# Side-chain replacements in a minibinder for an ArsR family regulator

A single tryptophan marked the largely helical site studied here, on an ArsR family transcriptional regulator from an unclassified Halorubrum. The binder was a 63-residue miniprotein that met this site with two helices.

Target sequence: MMGSDPDIETWIEHTSPFERVWSVIQPASEPRSANWVASEAVVAEETAQTHLDQLVEVGVLVADTDTDPITYTTDPIYQRFQTIRELLAEHDRDGLEQLKADLQAQISAWQAQYGVNSPAALREQATTEPDSEKTSSLRRTAADWELVEYRVTVVDQVLRNYDTYRSAVSP

Starting binder sequence: SDREELRRARRAFRRANRRLTRALDDGDGPGGWASLSPEQRERLLRRFDRAARRFMRAYEAVA

Here is the predicted structure of the unmutated complex.
Amino acid sequence: MMGSDPDIETWIEHTSPFERVWSVIQPASEPRSANWVASEAVVAEETAQTHLDQLVEVGVLVADTDTDPITYTTDPIYQRFQTIRELLAEHDRDGLEQLKADLQAQISAWQAQYGVNSPAALREQATTEPDSEKTSSLRRTAADWELVEYRVTVVDQVLRNYDTYRSAVSP
Amino acid sequence: SDREELRRARRAFRRANRRLTRALDDGDGPGGWASLSPEQRERLLRRFDRAARRFMRAYEAVA
């Protein structure tokens, strides 16, 4: 009971349409249409469209106008800065050094397990795999590996300029 | 008014975002990130952070 309709009704009552649209699109792992966002955010499609377009105008989101329907994702530069903000909120320099080491250890483990040095090489391995379940697993692992590599890049960027980023980011 | 603040916040964020984006895209070239001093990088990042937060607050106040 407590995780269903009452939770949704409470969320709707305590949030604005924009807050719901933002909460849905910000963490989305792949491009999403205005219709999908509207359904998830419990708003009219026209309302979702308006907010998404406003966020594109200022550079928070990017729209792919070559798809039908148009799809939206978080702008890569904006997303990187939000990642930096979160990292600095959760870690000091020593914490970031440890996080970097942990992420690199994970990459090393994948390299050893599959005998390849990159997620691209792992995807290549998947193309020659006759077992469909193993192919899907390799592709998922390659995607996870790409995300970890991205996070290492961002953590490394923050560490190389730690005092600058710490000083620039307001509480 | 809230509408006037939103207009100002939108312009400020678009400007700050464009400047940060250009610096990152230009990379090692003139005006690119690698050629900026630590002070210039801090100012660019601070302006982006402040403008983004100002815009989101102003937008929420109107939306």

All structures and binding effects were computed estimates, which only experiments could confirm. Each mutant carried one replacement in the binder and was compared with the working design, the best sequence up to that point.

## M to F at position 56

Replacing M with F at position 56 was flagged as probably neutral for predicted affinity. The methionine, in the second helix, lay against target F18 and W22. Phenylalanine also reached target L55, V60 and Y78, and binder N17 gained a hydrogen bond to the target's G59 backbone. These additions brought no clear benefit, and M56 stayed.

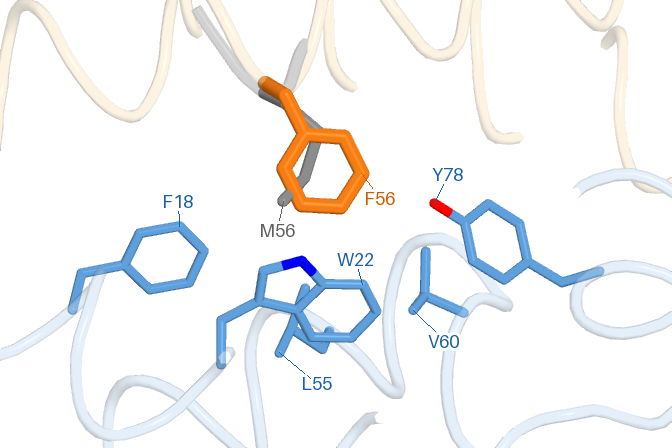
M to F at position 56 beside target F18, W22, L55, V60 and Y78, with the old side chain gray, the new one orange and target residues blue. Only one of the repeated predictions is pictured each time, with dashes for its possible hydrogen bonds; the text follows the consensus of the predictions, so the two can differ.

## W to Q at position 33

With W to Q at position 33, predicted binding appeared diminished. This loop tryptophan only grazed target Y165, glutamine made no stable contact, and binder L45 lost its packing against target A168. The large ring may have supported the neighboring interface indirectly.

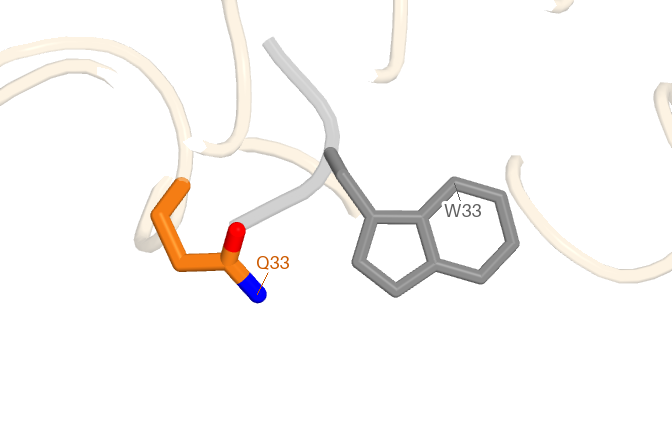
W to Q at position 33, with the old binder overlaid on the new pose and no target residue close enough to draw.

## E to F at position 60

Put simply, E to F at position 60 was predicted to make the binder stick far less tightly. The glutamate, late in the second helix, touched target F18 but sat near the like-charged E19. The mutant could not be placed reliably, so removing that charge was apparently insufficient in itself.

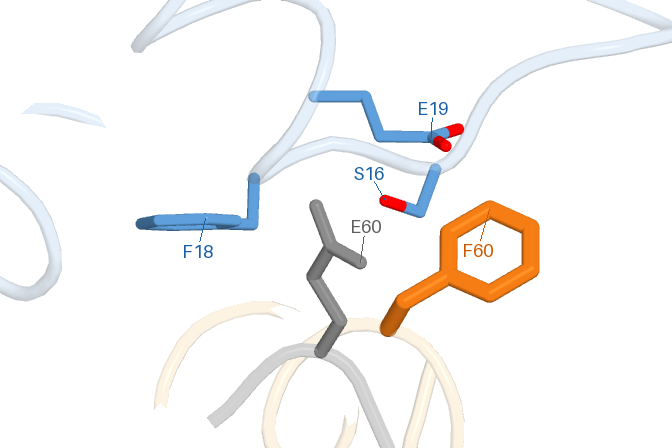
E to F at position 60 near target S16, F18 and E19.

## L to F at position 24

When L to F at position 24 was introduced, predicted binding declined. Both side chains rested on target I77 from the first helix. The aromatic ring added no new partner, and the contacts left the decline unexplained.

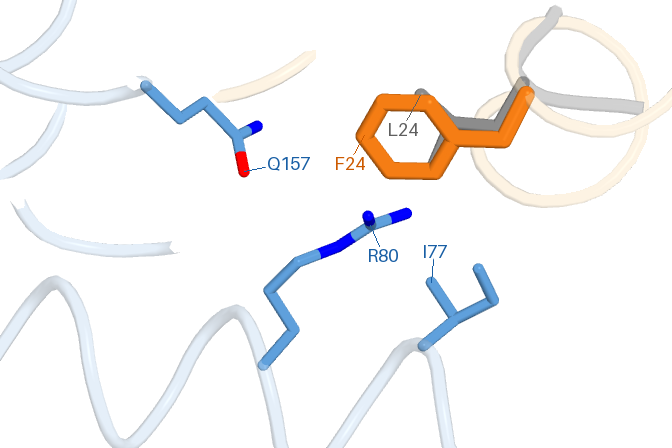
L to F at position 24 near target I77, R80 and Q157.

## F to I at position 48

The replacement of F with I at position 48 was flagged for a large predicted affinity loss. From the second helix, phenylalanine had packed against target Y78 and F81. No dependable pose emerged with isoleucine, whose shorter, branched side chain probably could not substitute for a flat ring against these aromatics.

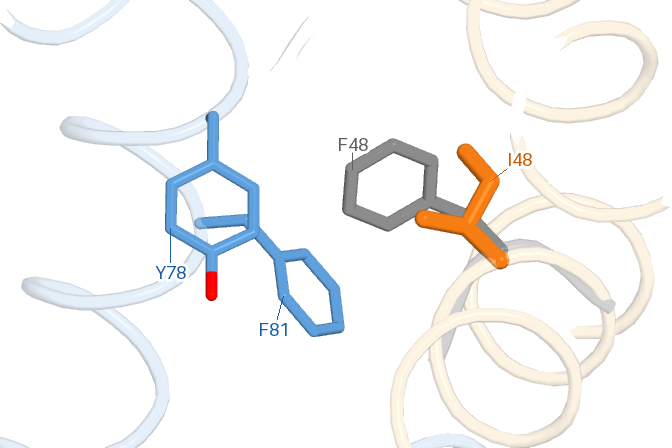
F to I at position 48, overlaid on the earlier design's pose, with target Y78 and F81.

## Y to F at position 59

In the presence of Y to F at position 59, modelled binding appeared greatly diminished. This second-helix tyrosine lay against target F18, H51 and Q54 and hydrogen-bonded to H51. The mutant's placement was uncertain. Since phenylalanine lacks only the hydroxyl, that bond was probably important.

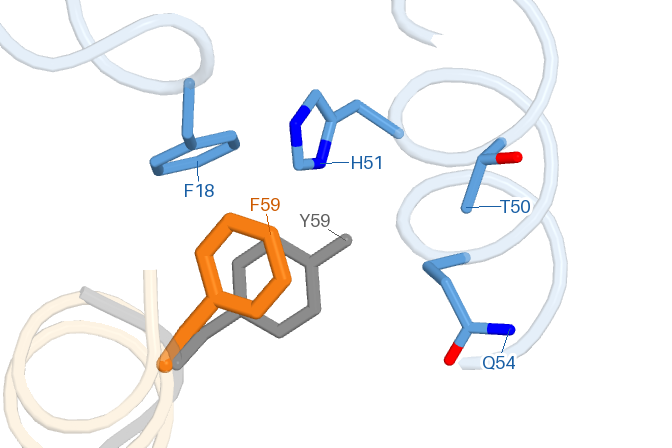
Y to F at position 59, overlaid on the earlier design's pose, with target F18, T50, H51 and Q54.

## N to V at position 17

Changing N to V at position 17 was expected to loosen binding greatly. The first-helix asparagine had hydrogen-bonded to the backbone of target V58, which a valine side chain cannot do. That loss may explain why no credible pose was found.

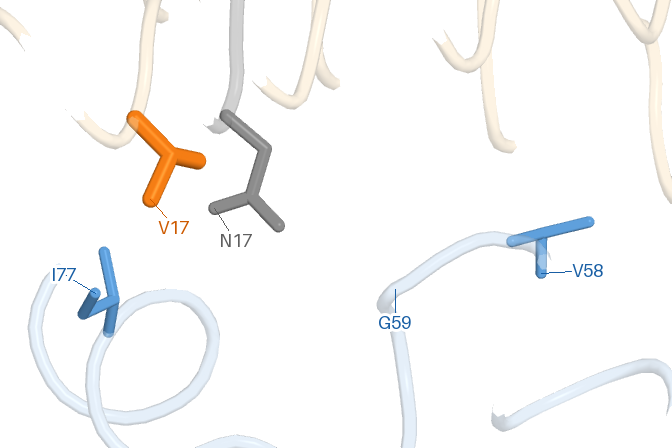
N to V at position 17 near target V58, G59 and I77.

## E to R at position 60

When E to R at position 60 was introduced, predicted binding improved. Arginine kept the packing against target F18 and removed the like-charge pairing with E19. Given the phenylalanine result, a flexible, positive side chain seemed to suit this acidic neighborhood better than a rigid, neutral ring. This mutant became the working design.

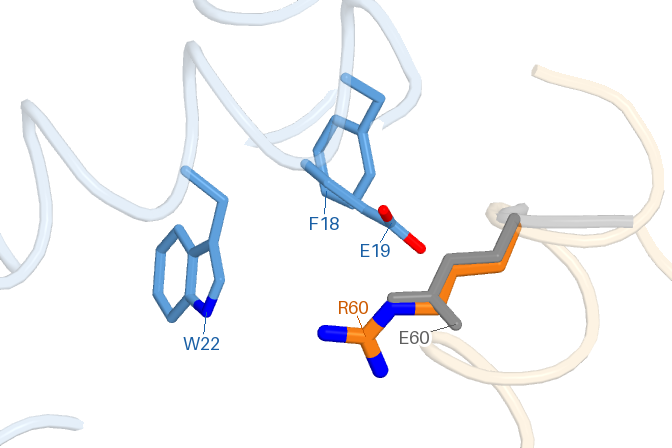
E to R at position 60 near target F18, E19 and W22.

## T to I at position 21

The replacement of T with I at position 21 was flagged for a steep fall in predicted affinity. The first-helix threonine had rested on target I77. Isoleucine might seem a natural partner there, but the complex could not be modelled with confidence, leaving the cause unclear.

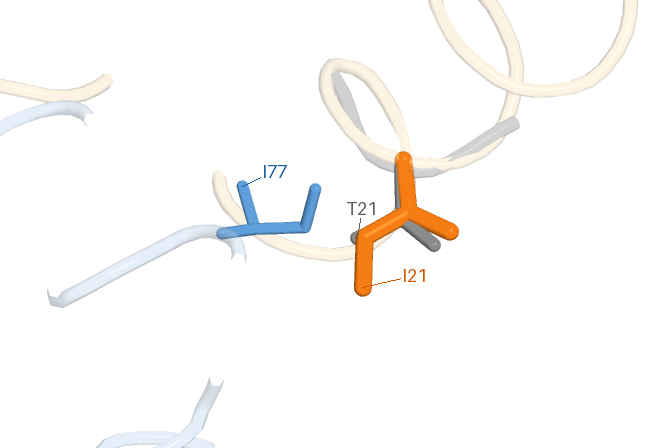
T to I at position 21 beside target I77.

## Y to F at position 59 with R60

With Y to F at position 59, now alongside binder R60, predicted binding again appeared greatly diminished. Tyrosine had retained its packing and its hydrogen bond to target H51, whereas phenylalanine gave no trustworthy pose. The neighboring arginine evidently did not compensate for the missing hydroxyl.

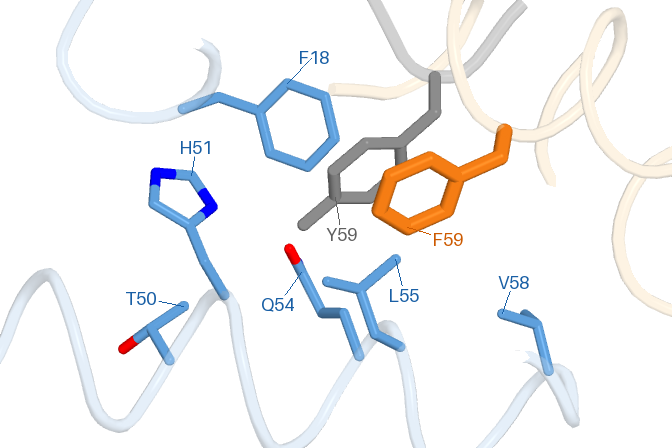
Y to F at position 59 near target F18, T50, H51, Q54, L55 and V58.

## R to Q at position 46

In short, R to Q at position 46 made the modelled binder hold far less tightly. Both residues packed against target A168 from the second helix, so the contacts did not reveal why the shorter, uncharged side chain fared so poorly.

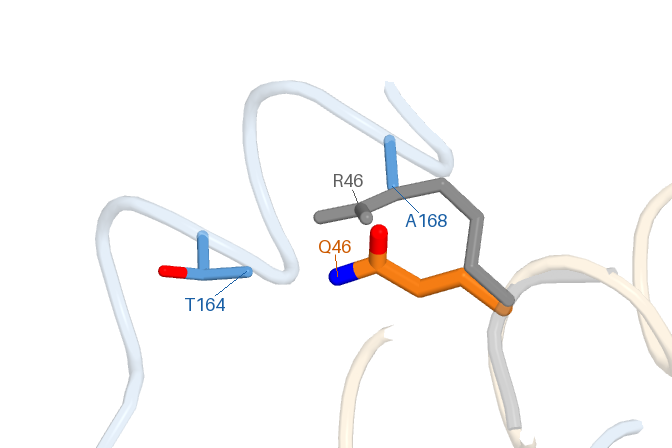
R to Q at position 46, with the old binder overlaid on the new pose, near target T164 and A168.

## L to E at position 24

Once L to E at position 24 was introduced, computed binding improved. Glutamate preserved the packing against target I77 and added a salt bridge to R80. The position apparently benefited from a complementary charge, which neither leucine nor phenylalanine could offer. E24 joined R60 in the working design.

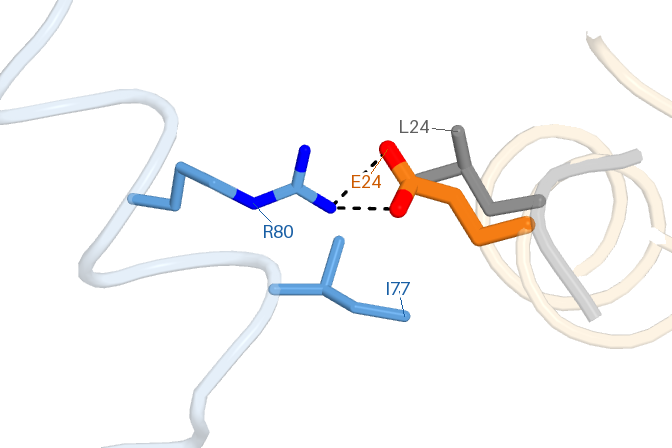
L to E at position 24 beside target I77 and R80.

## A to L at position 52

Replacing A with L at position 52 was flagged for a predicted affinity loss. The second-helix alanine barely reached target Y78, while leucine packed against it. However, binder F13 lost contact with Y78, and binder N17 lost its hydrogen bonds to the target backbone at V58 and G59. The added bulk seemed to displace the first helix.

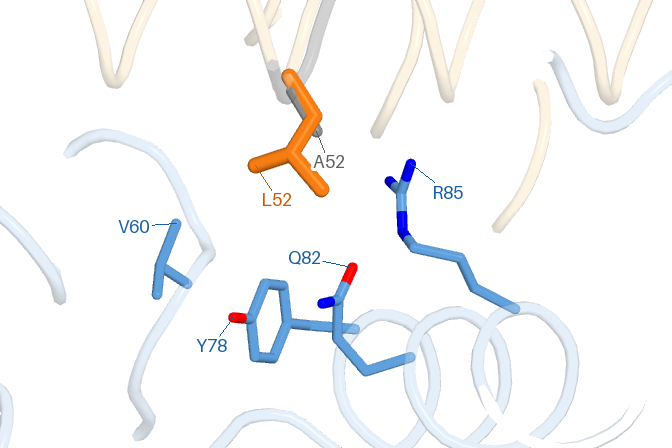
A to L at position 52 near target V60, Y78, Q82 and R85.

## A to I at position 52

In the presence of A to I at position 52, predicted binding appeared sharply diminished. Isoleucine likewise reached target Y78, while binder F13 lost that contact and binder N17 lost its bond to the target's V58 backbone. The salt bridge from binder R10 to target E57 also disappeared. Both mutants suggested little spare room here, so alanine stayed.

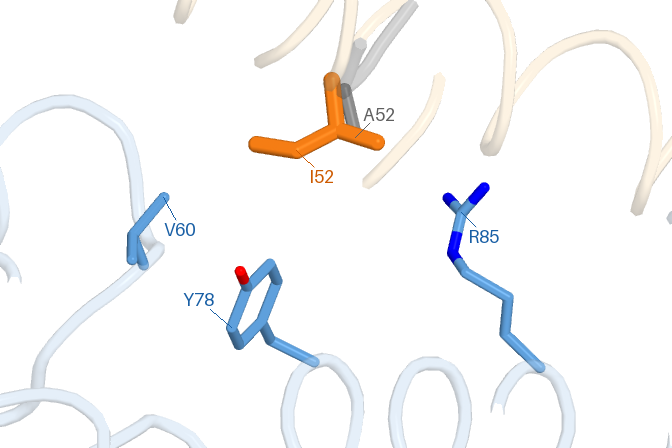
A to I at position 52 near target V60, Y78 and R85.

## Y to F at position 59 with E24 and R60

Put simply, Y to F at position 59 was once more predicted to weaken binding severely. Phenylalanine could not reproduce the hydrogen bond to target H51, and no reliable pose resulted. The apparent need for the hydroxyl thus persisted across binder backgrounds.

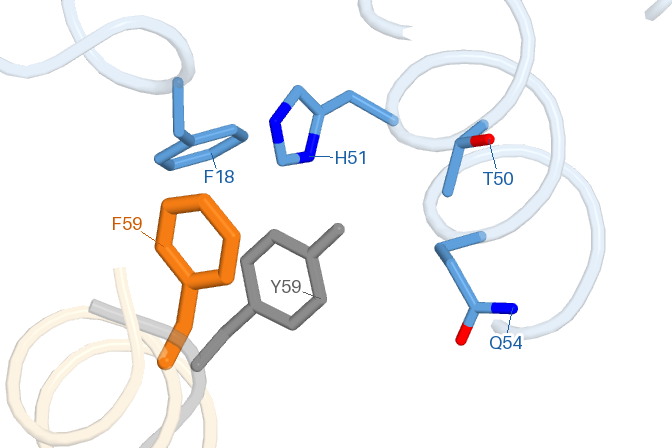
Y to F at position 59, overlaid on the earlier design's pose, with target F18, T50, H51 and Q54.

## F to Y at position 48

When F to Y at position 48 entered the working design, predicted binding improved. Tyrosine remained against target Y78 and F81, reached I77 and hydrogen-bonded to the Y78 backbone. Binder L20 gained packing on target F81 and binder R53 bonded to the target's S170 backbone, although binder N17 lost its bond to target G59. Unlike isoleucine, tyrosine kept the ring, and its hydroxyl probably helped anchor it. Y48 was carried forward.

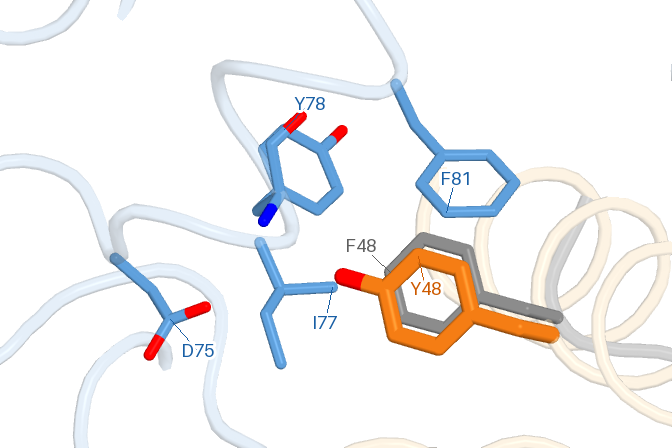
F to Y at position 48 near target D75, I77, Y78 and F81.

## R to K at position 41

The replacement of R with K at position 41 was flagged as making little difference to predicted affinity. The second-helix arginine hydrogen-bonded to target N161, whereas lysine only brushed N161 and T164. That bond seemed dispensable, but with no gain, R41 stayed.

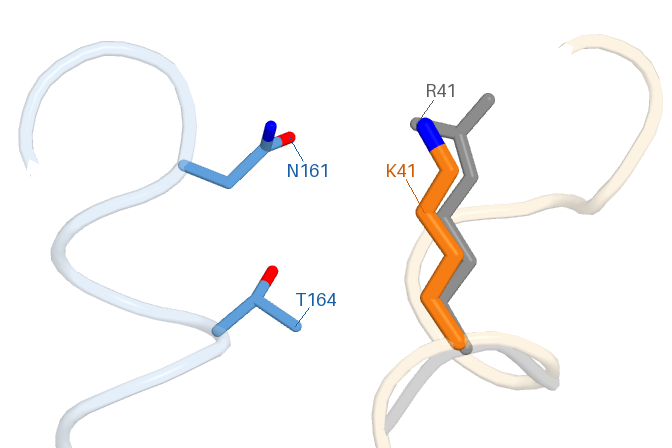
R to K at position 41 near target N161 and T164.

## R to K at position 10

With R to K at position 10, modelled binding appeared essentially unaffected. Lysine, in the first helix, kept the hydrogen bond to target Q54, the salt bridge to E57 and the packing on V58. Binder R10 and R14 had both packed on E57; that packing was lost, while binder F55 gained contact with target L55. Either basic residue seemed adequate, and R10 stayed.

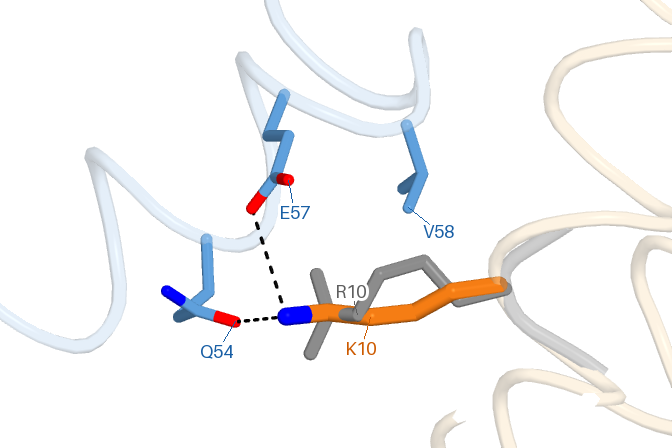
R to K at position 10 near target Q54, E57 and V58.

## The final design and the target's preferences

The best design combined E to R at position 60, L to E at position 24 and F to Y at position 48. It was predicted to bind far better than the starting binder, with a confidently modelled interface in which binder R60 also formed a salt bridge to target E19.

Final binder sequence: SDREELRRARRAFRRANRRLTRAEDDGDGPGGWASLSPEQRERLLRRYDRAARRFMRAYRAVA

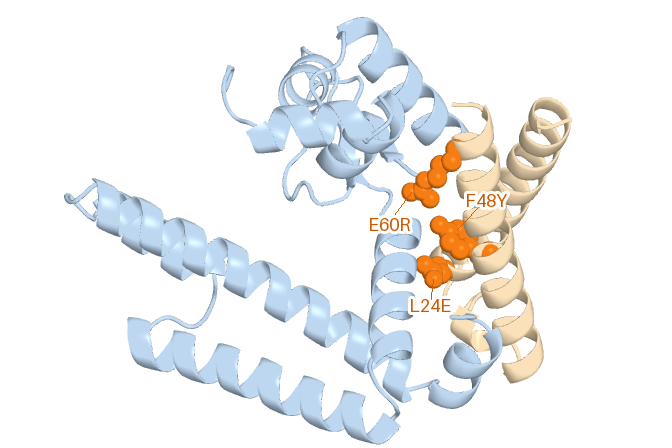
The final complex, with the target pale blue, the binder pale orange and side chains that differ from the start shown as orange spheres.

The predictions favored an interface carried by tyrosines at binder positions 48 and 59, each combining ring packing with a hydrogen bond, to the target's Y78 backbone and H51 respectively. Hydrophobic binder residues F13, L20, L45, F55 and M56 covered the target's nonpolar surface, including W22, V58 and F81. Around these, the models favored complementary charges: arginine at position 60 facing target E19, glutamate at 24 facing target R80, and either arginine or lysine at 10 facing target E57.

The predictions argued against enlarging binder A52, removing the ring at 48 or the hydroxyl at 59, and placing phenylalanine at 24 or 60. They also favored keeping binder N17, T21, W33 and R46, although only one alternative was tried at each. Extra hydrophobic contact alone brought no predicted gain against this target.